Side-chain replacements in a minibinder against RecX

The starting design is a 66-residue helical minibinder that lays helices 1 and 4 against the regulatory protein RecX from Eubacteriales.

Target sequence: MNRSCGEAAVRKLADRMMTAAEMKSFLSGKGYEDEEIRQTILQLREDGYLDDRKYCAEYFVVAFRRNKGKYRVFAELRRKGVDEEIIAAAYEDYADEQPVDETSMAREEAEKVLRLAELTPEDPVPDKIRGRIARRLNSLGYGSGIIYAILEELKRGE

Starting design: SLKILYIFVKELEKRFPKDYKEVIKAIESGASKKTLLKMFKKIQKKHKNMSGGLSNLFEIIIKNLE

Backbone model:
Amino acid sequence: MNRSCGEAAVRKLADRMMTAAEMKSFLSGKGYEDEEIRQTILQLREDGYLDDRKYCAEYFVVAFRRNKGKYRVFAELRRKGVDEEIIAAAYEDYADEQPVDETSMAREEAEKVLRLAELTPEDPVPDKIRGRIARRLNSLGYGSGIIYAILEELKRGE
Amino acid sequence: SLKILYIFVKELEKRFPKDYKEVIKAIESGASKKTLLKMFKKIQKKHKNMSGGLSNLFEIIIKNLE
């Protein structure tokens, strides 16, 4: 039977946190009218049940624990429909409490690649393995400056 | 706002019927925000180790009742 738009939204939020854009897509997919959706989202935002800035804060905790770089984390939040300005503001709040040491995180990931190749940072690192490290760090969303710094560390460890 | 709260409590009752049956009765009988706040804080204390999603929902509900 038909649920109201507000009821459908609330049922979804009881399962997990959502961005406003994700909720809009969900309700549109259920076939609710655009005006109903707009009013529902407005009320949920006013009451604090939809909060993209808070969504980002929770997202950063999980994503940085998994050693994702900032570029990838920001791109993932953009794909969830969060405005750039909100992402940046939420990141400043997060980083003020929990500094994000991307170099240390990237180093951990590079060391995983070395370990799987049965190398230490003191061993000469073949070009193939250096390329593998660079590609992994790039895929994880680390900037070229950080990737370059890690590769330079490995050269010095020779 | 109480309308949204009532819908949330009905969903929570499906998952935790022992905790929320009395909350539904209170809402349906027109209990004050102060009464509802006291009930939610008691439930929140009982569920201190709940997941981040439910913990966030409880904080929002409590804020709306204050």

Helix 1 runs past the target's V10, R11 and A14, while helix 4 meets the target's M17, G48 and K54. Both helices bring hydrophobic side chains against target Y49. Every structure and binding outcome described here comes from computation, not from experiment. Each step alters the running best, initially the starting design, and is compared with it.

1. S1Y and I7F enlarge two binder residues: S1, which grazes target D47, and I7, which rests on target E7 and V10. Predicted affinity is about level, and neither replacement is kept. F7 also reaches target G6, while Y1 only skims the surface, so the added bulk seems to offer little.

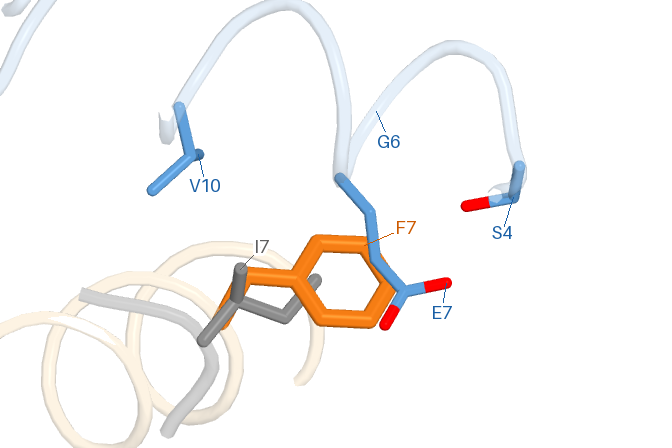
I7F beside target G6, E7 and V10, with the old side chain gray, the new one orange and target residues blue. Each close-up shows one of several predicted models, with close polar atoms joined by dashes; the text goes by what most predictions agree on, which may be fewer bonds.

2. N64Y replaces a helix 4 asparagine that hydrogen bonds to target Y49 and the backbone of target D47. Predicted affinity falls sharply, and the starting design stands. The variant cannot be placed reliably on the target; the ring may be too large for this site.

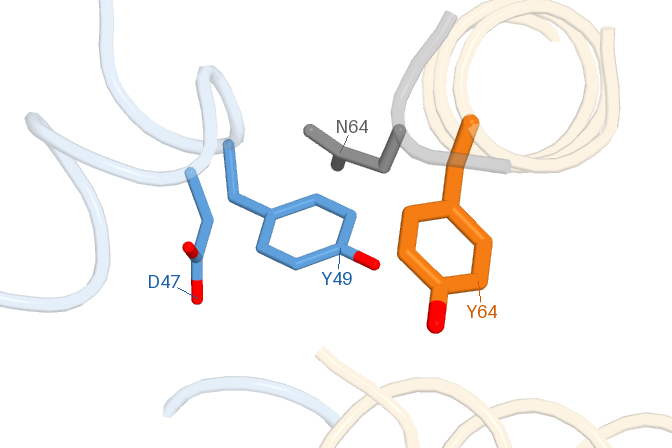
N64Y with target D47 and Y49.

3. K14D reverses the charge of a helix 1 lysine lying near target R11. By the model, this variant is far more likely to bind, and it becomes the running best. D14 forms a salt bridge with target R11, plausibly turning repulsion into attraction. Nearby contacts shift too: binder K10 pairs with target E7, while binder F8 loses its packing against target V10, L13 and Y49.

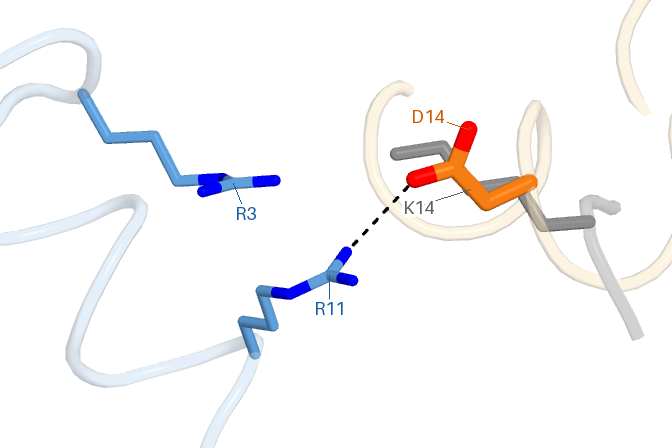
K14D with target R3 and R11.

4. L57Y puts an aromatic ring in helix 4, where leucine nestles against target L13, A14 and Y49. A large fall in predicted affinity follows, so L57 stays. Y57 still meets L13 and Y49 but leaves A14, and the salt bridges from binder K10 and D14 disappear. The larger side chain probably changes how the whole binder sits.

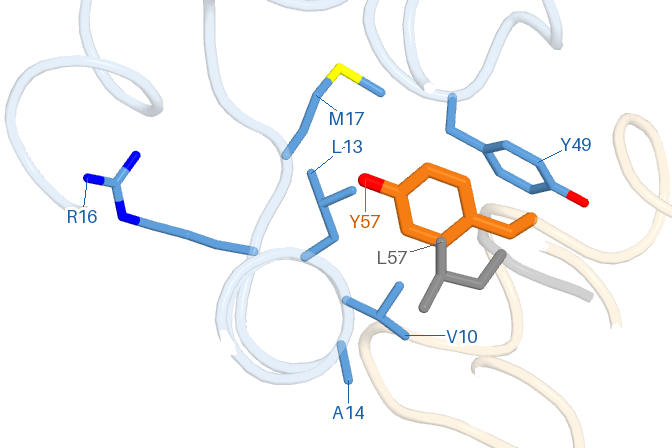
L57Y among target L13, A14, M17 and Y49.

5. I4G, R15Y and G53Q are made together. Binder I4 lies on target Q43 and Y49; binder R15 touches target A14 and pairs with target D15; binder G53 brushes the target from L13 to M17. Predicted affinity falls steeply, and all three are dropped. No dependable pose emerges. Lost packing at position 4 or crowding at 53 could be responsible, but the effects cannot be separated.

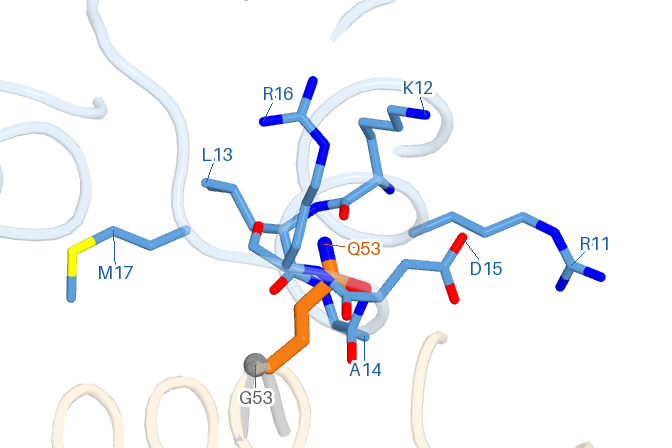
G53Q, with the variant laid onto the earlier design's pose, beside target R11 through M17.

6. I61R gives a long, charged side chain to a helix 4 position that leans on target Y49. The variant is much less likely to bind, by the model, and is set aside. Its placement is uncertain, though arginine is presumably a poor substitute for a compact hydrophobic group beside that ring.

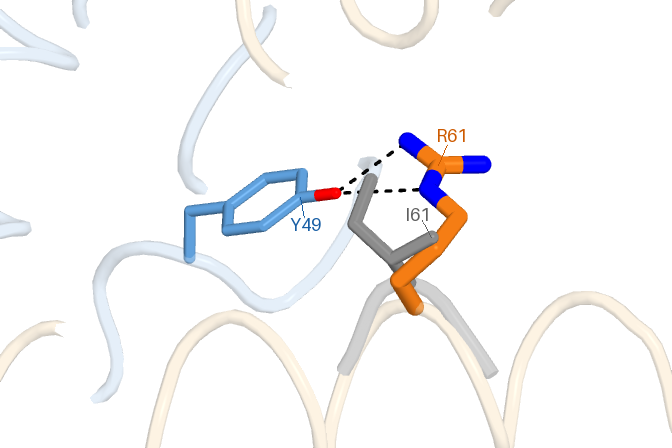
I61R next to target Y49.

7. K10M, E11K and L57G alter both contact helices. Binder K10 and E11 form salt bridges with target E7 and R11, respectively, and binder L57 sits against target L13, A14 and Y49. Predicted affinity falls far below that of the running best, which stands. Without a trustworthy pose, the likely causes remain conjecture: disrupted charge pairs and a cavity in place of leucine.

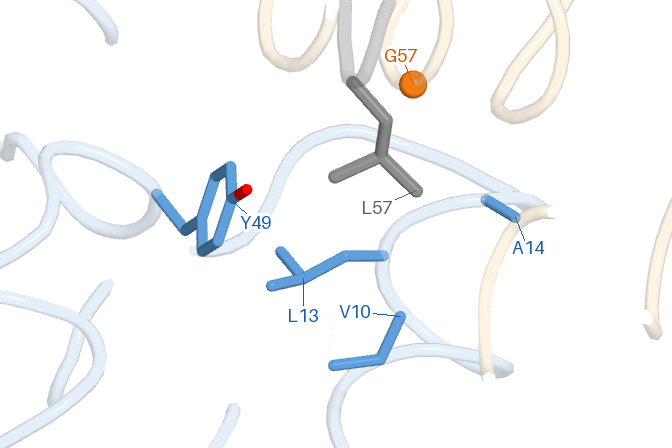
L57G with target V10, L13, A14 and Y49.

8. E11Y and R15K change the helix 1 residues that pair with target R11 and D15. Predicted affinity hardly moves, and the pair is not carried forward. Y11 lies against target R11 and A14, while K15 makes no lasting contact. New packing may offset the lost salt bridges, or those bridges may contribute little.

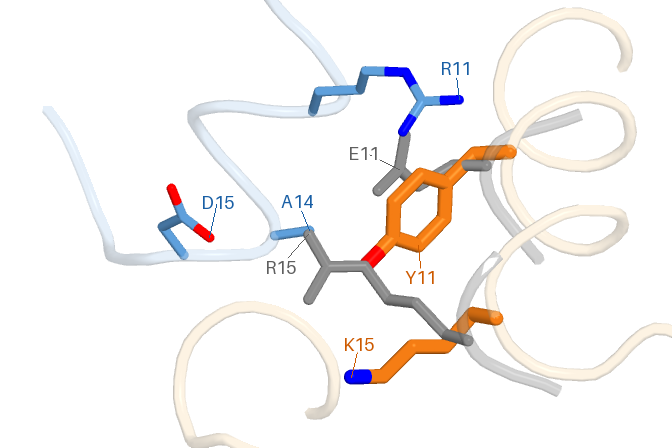
E11Y and R15K facing target R11, A14 and D15.

9. N64E lengthens and charges the binder side chain that hydrogen bonds to the backbone of target D47. By the model, binding becomes far less likely, so N64 remains. The bond is gone, E64 lies close to the acidic D47, and binder I4 and I60 lose some packing. Repulsion at the end of the longer side chain is a reasonable explanation.

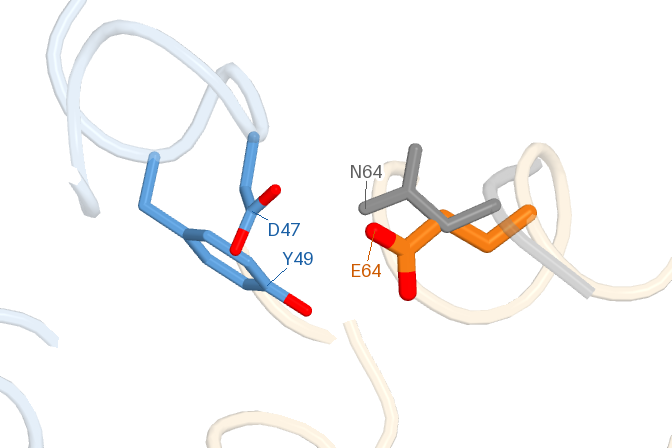
N64E with target D47 and Y49.

10. L54E and I60T make helix 4 more polar. Binder L54 shares a backbone hydrogen bond with target A14, and binder I60 covers target G48 and Y49. Predicted affinity falls, and the running best is unchanged. Both positions keep these contacts, and E54 adds packing against A14, but binder E11 switches from target R11 to R3. Threonine may cover Y49 less well, although this step does not isolate it.

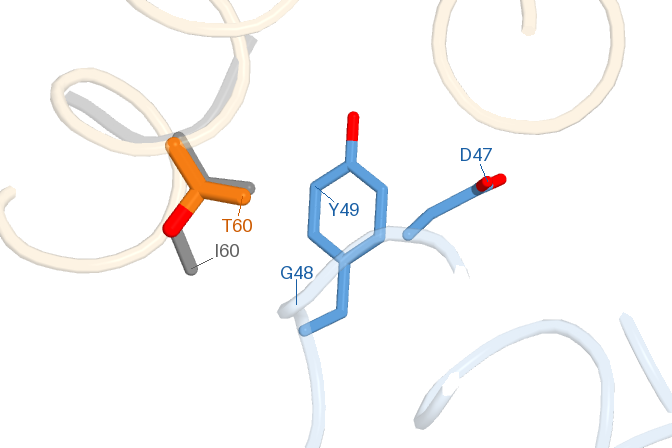
I60T beside target D47, G48 and Y49.

11. L5F, F8V and D14K all lie in helix 1. L5 has no regular target partner, F8 only grazes target V10, and D14 pairs with target R11. Predicted affinity rises, making this the running best. V8 settles against target V10 and Y49, the restored K14 now lies near target R3, and binder E59 pairs with target K54. A better fit of the smaller valine may outweigh the lost salt bridges to target R11 and E7, but no single replacement can take the credit.

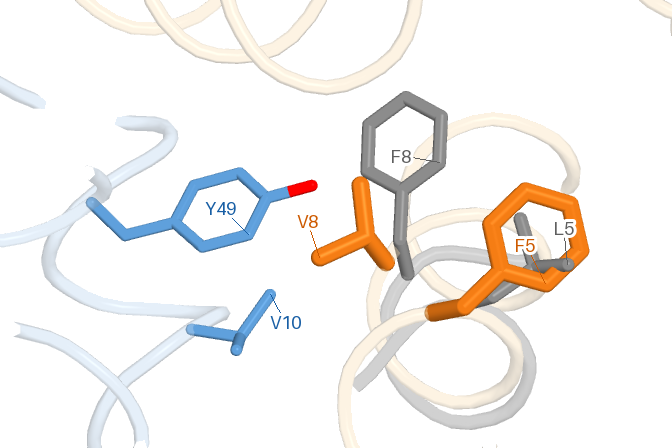
F8V and L5F with target V10 and Y49.

12. Y20L changes a helix 2 residue with no persistent target contact, and L54E changes one that touches target A14 and bonds to its backbone. The model makes this variant more likely to bind, and both replacements are carried forward. E54 keeps the backbone bond but not the packing; binder S51 now bonds to the A14 backbone, and binder R15 packs against A14. Better seating there may explain the gain, though either replacement could be its source.

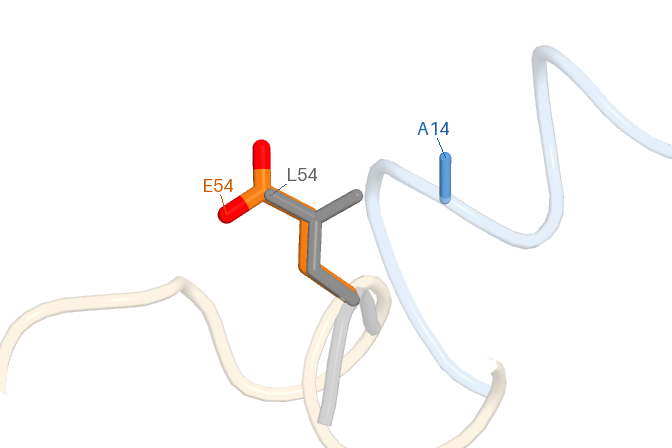
L54E beside target A14.

13. I7L and E11Q are conservative replacements in helix 1, where I7 contacts target G6, E7 and V10, and E11 contacts target V10 and R11. Predicted affinity holds roughly steady, and neither is adopted. L7 lets go of V10, Q11 gains target A14, and binder R15 loses its hold on target A14 and D15. This stretch appears tolerant of such trades.

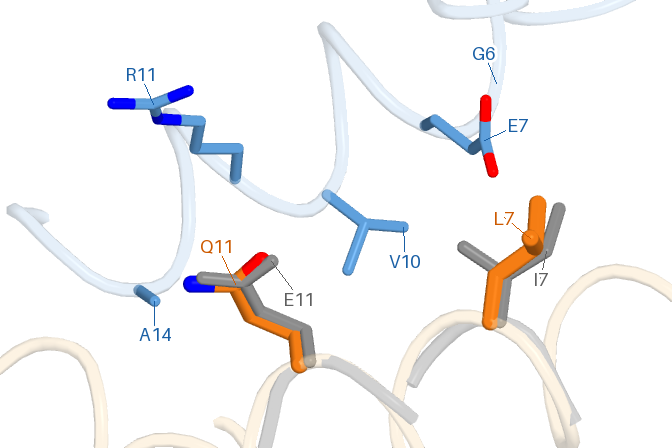
I7L and E11Q along target G6, E7, V10, R11 and A14.

14. I7H, R15L and I60F replace binder residues that meet the target at G6, E7 and V10, at A14 and D15, and at G48 and Y49, respectively. Predicted affinity falls markedly, and the set is discarded. H7 keeps the same neighbors, L15 disengages, and F60 trades target G48 for target K54. Binder L57 leaves target Y49, and binder N56 loses its hydrogen bond to target K54, suggesting that the phenylalanine may unsettle helix 4.

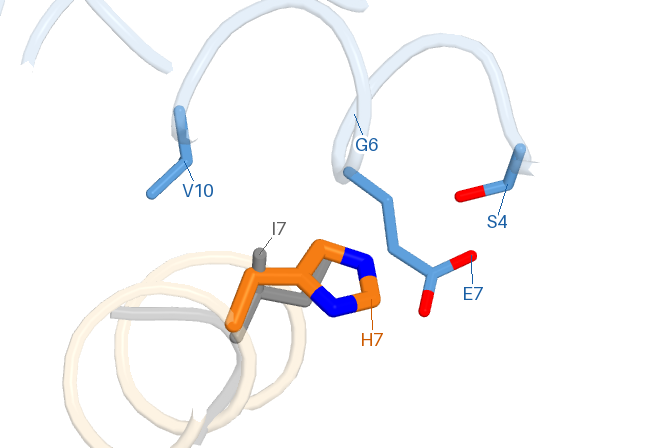
I7H beside target G6, E7 and V10.

15. R15K, E54S and I61H come together. Binder R15 contacts target A14 and D15, binder E54 bonds to A14 through its backbone, and binder I61 now lightly touches target Y49. The result is far less likely to bind, by the model, and is not kept. K15 and S54 hydrogen bond to the A14 backbone and H61 to Y49, while binder S51 loses its bond. These contacts do not readily explain so large a fall, though polarity at position 61 is a suspect.

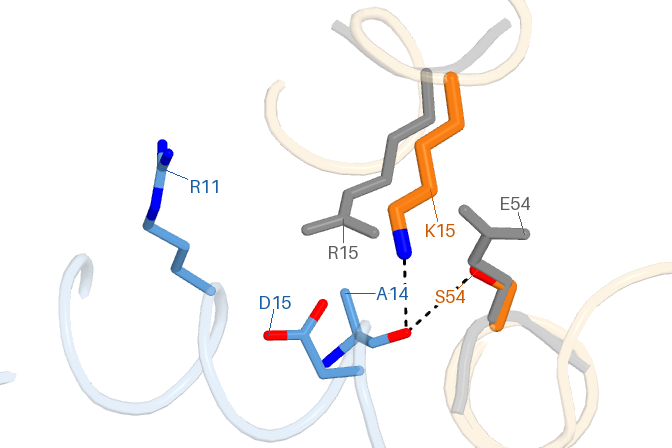
R15K and E54S with target R11, A14 and D15.

16. S1W and G53W introduce tryptophans where binder S1 engages target Q43 and D47, and where binder G53 skims target L13 through M17. Predicted affinity falls heavily, leaving the running best in place. W53 contacts target L13, R16 and M17 and bonds to the L13 backbone, but W1 makes only glancing contact, and binder I4 and I7 lose some packing. Bulk at 53 may gain local contacts at the expense of the overall fit.

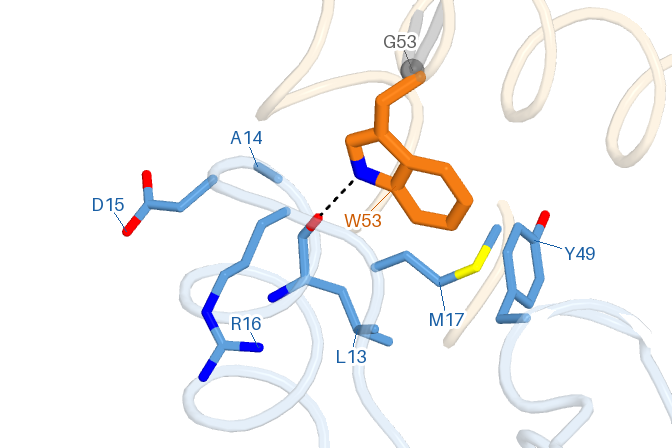
G53W, with the old binder laid onto the new pose, near target L13, R16, M17 and Y49.

17. N64D puts an acid of similar size in place of the binder amide that bonds to the backbone of target D47. Predicted affinity is essentially unchanged, and N64 is retained. D64 has no stable target partner, while binder R15 gains a bond to the backbone of target A14. Since tyrosine and glutamate fare much worse in earlier backgrounds, a short side chain probably matters more here than the hydrogen bond.

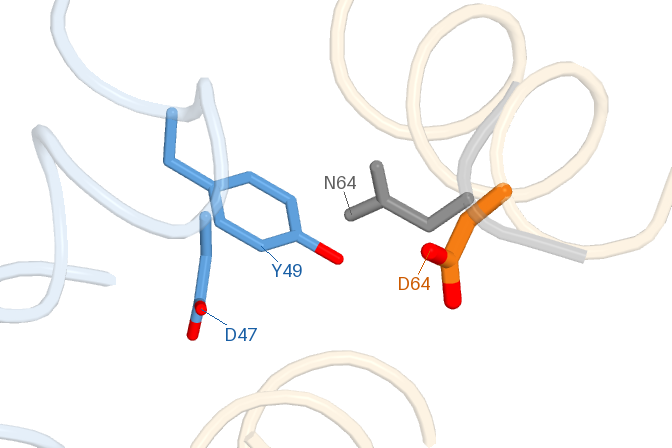
N64D with target D47 and Y49.

The best design overall is the variant from step 12, whose modelled interface is confident and whose predicted affinity is far above that of the start. It carries L5F, F8V, Y20L and L54E, with position 14 back at lysine.

Final design: SLKIFYIVVKELEKRFPKDLKEVIKAIESGASKKTLLKMFKKIQKKHKNMSGGESNLFEIIIKNLE

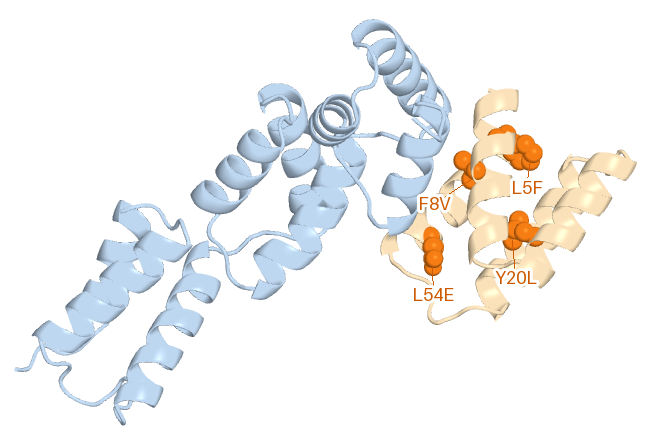
The whole final complex, with the target pale blue, the binder pale orange and side chains that differ from the start as orange spheres.

The predictions favor a binder that covers target V10, A14 and Y49 with moderately sized aliphatic side chains: I4, V8, L57 and I60, with I61 alongside. Tyrosine at binder position 57 and arginine at 61 are each very costly alone. Variants that change I4, G53 or I60 also fare worse, although always with other replacements present, so isoleucine at 4 and 60 and glycine at 53 are the cautious choices.

Around this core, the favored design hydrogen bonds to the backbone of target A14 through binder S51 and the backbone of binder E54, and meets target K54 with binder N56 and E59. Binder position 64 does best with a short residue, asparagine or aspartate, rather than glutamate or tyrosine. Aspartate at binder position 14 helps when it faces target R11, but is not required, and positions 7, 11 and 15 accept some variation. Above all, the predictions argue against adding bulk or charge where helix 4 meets target Y49.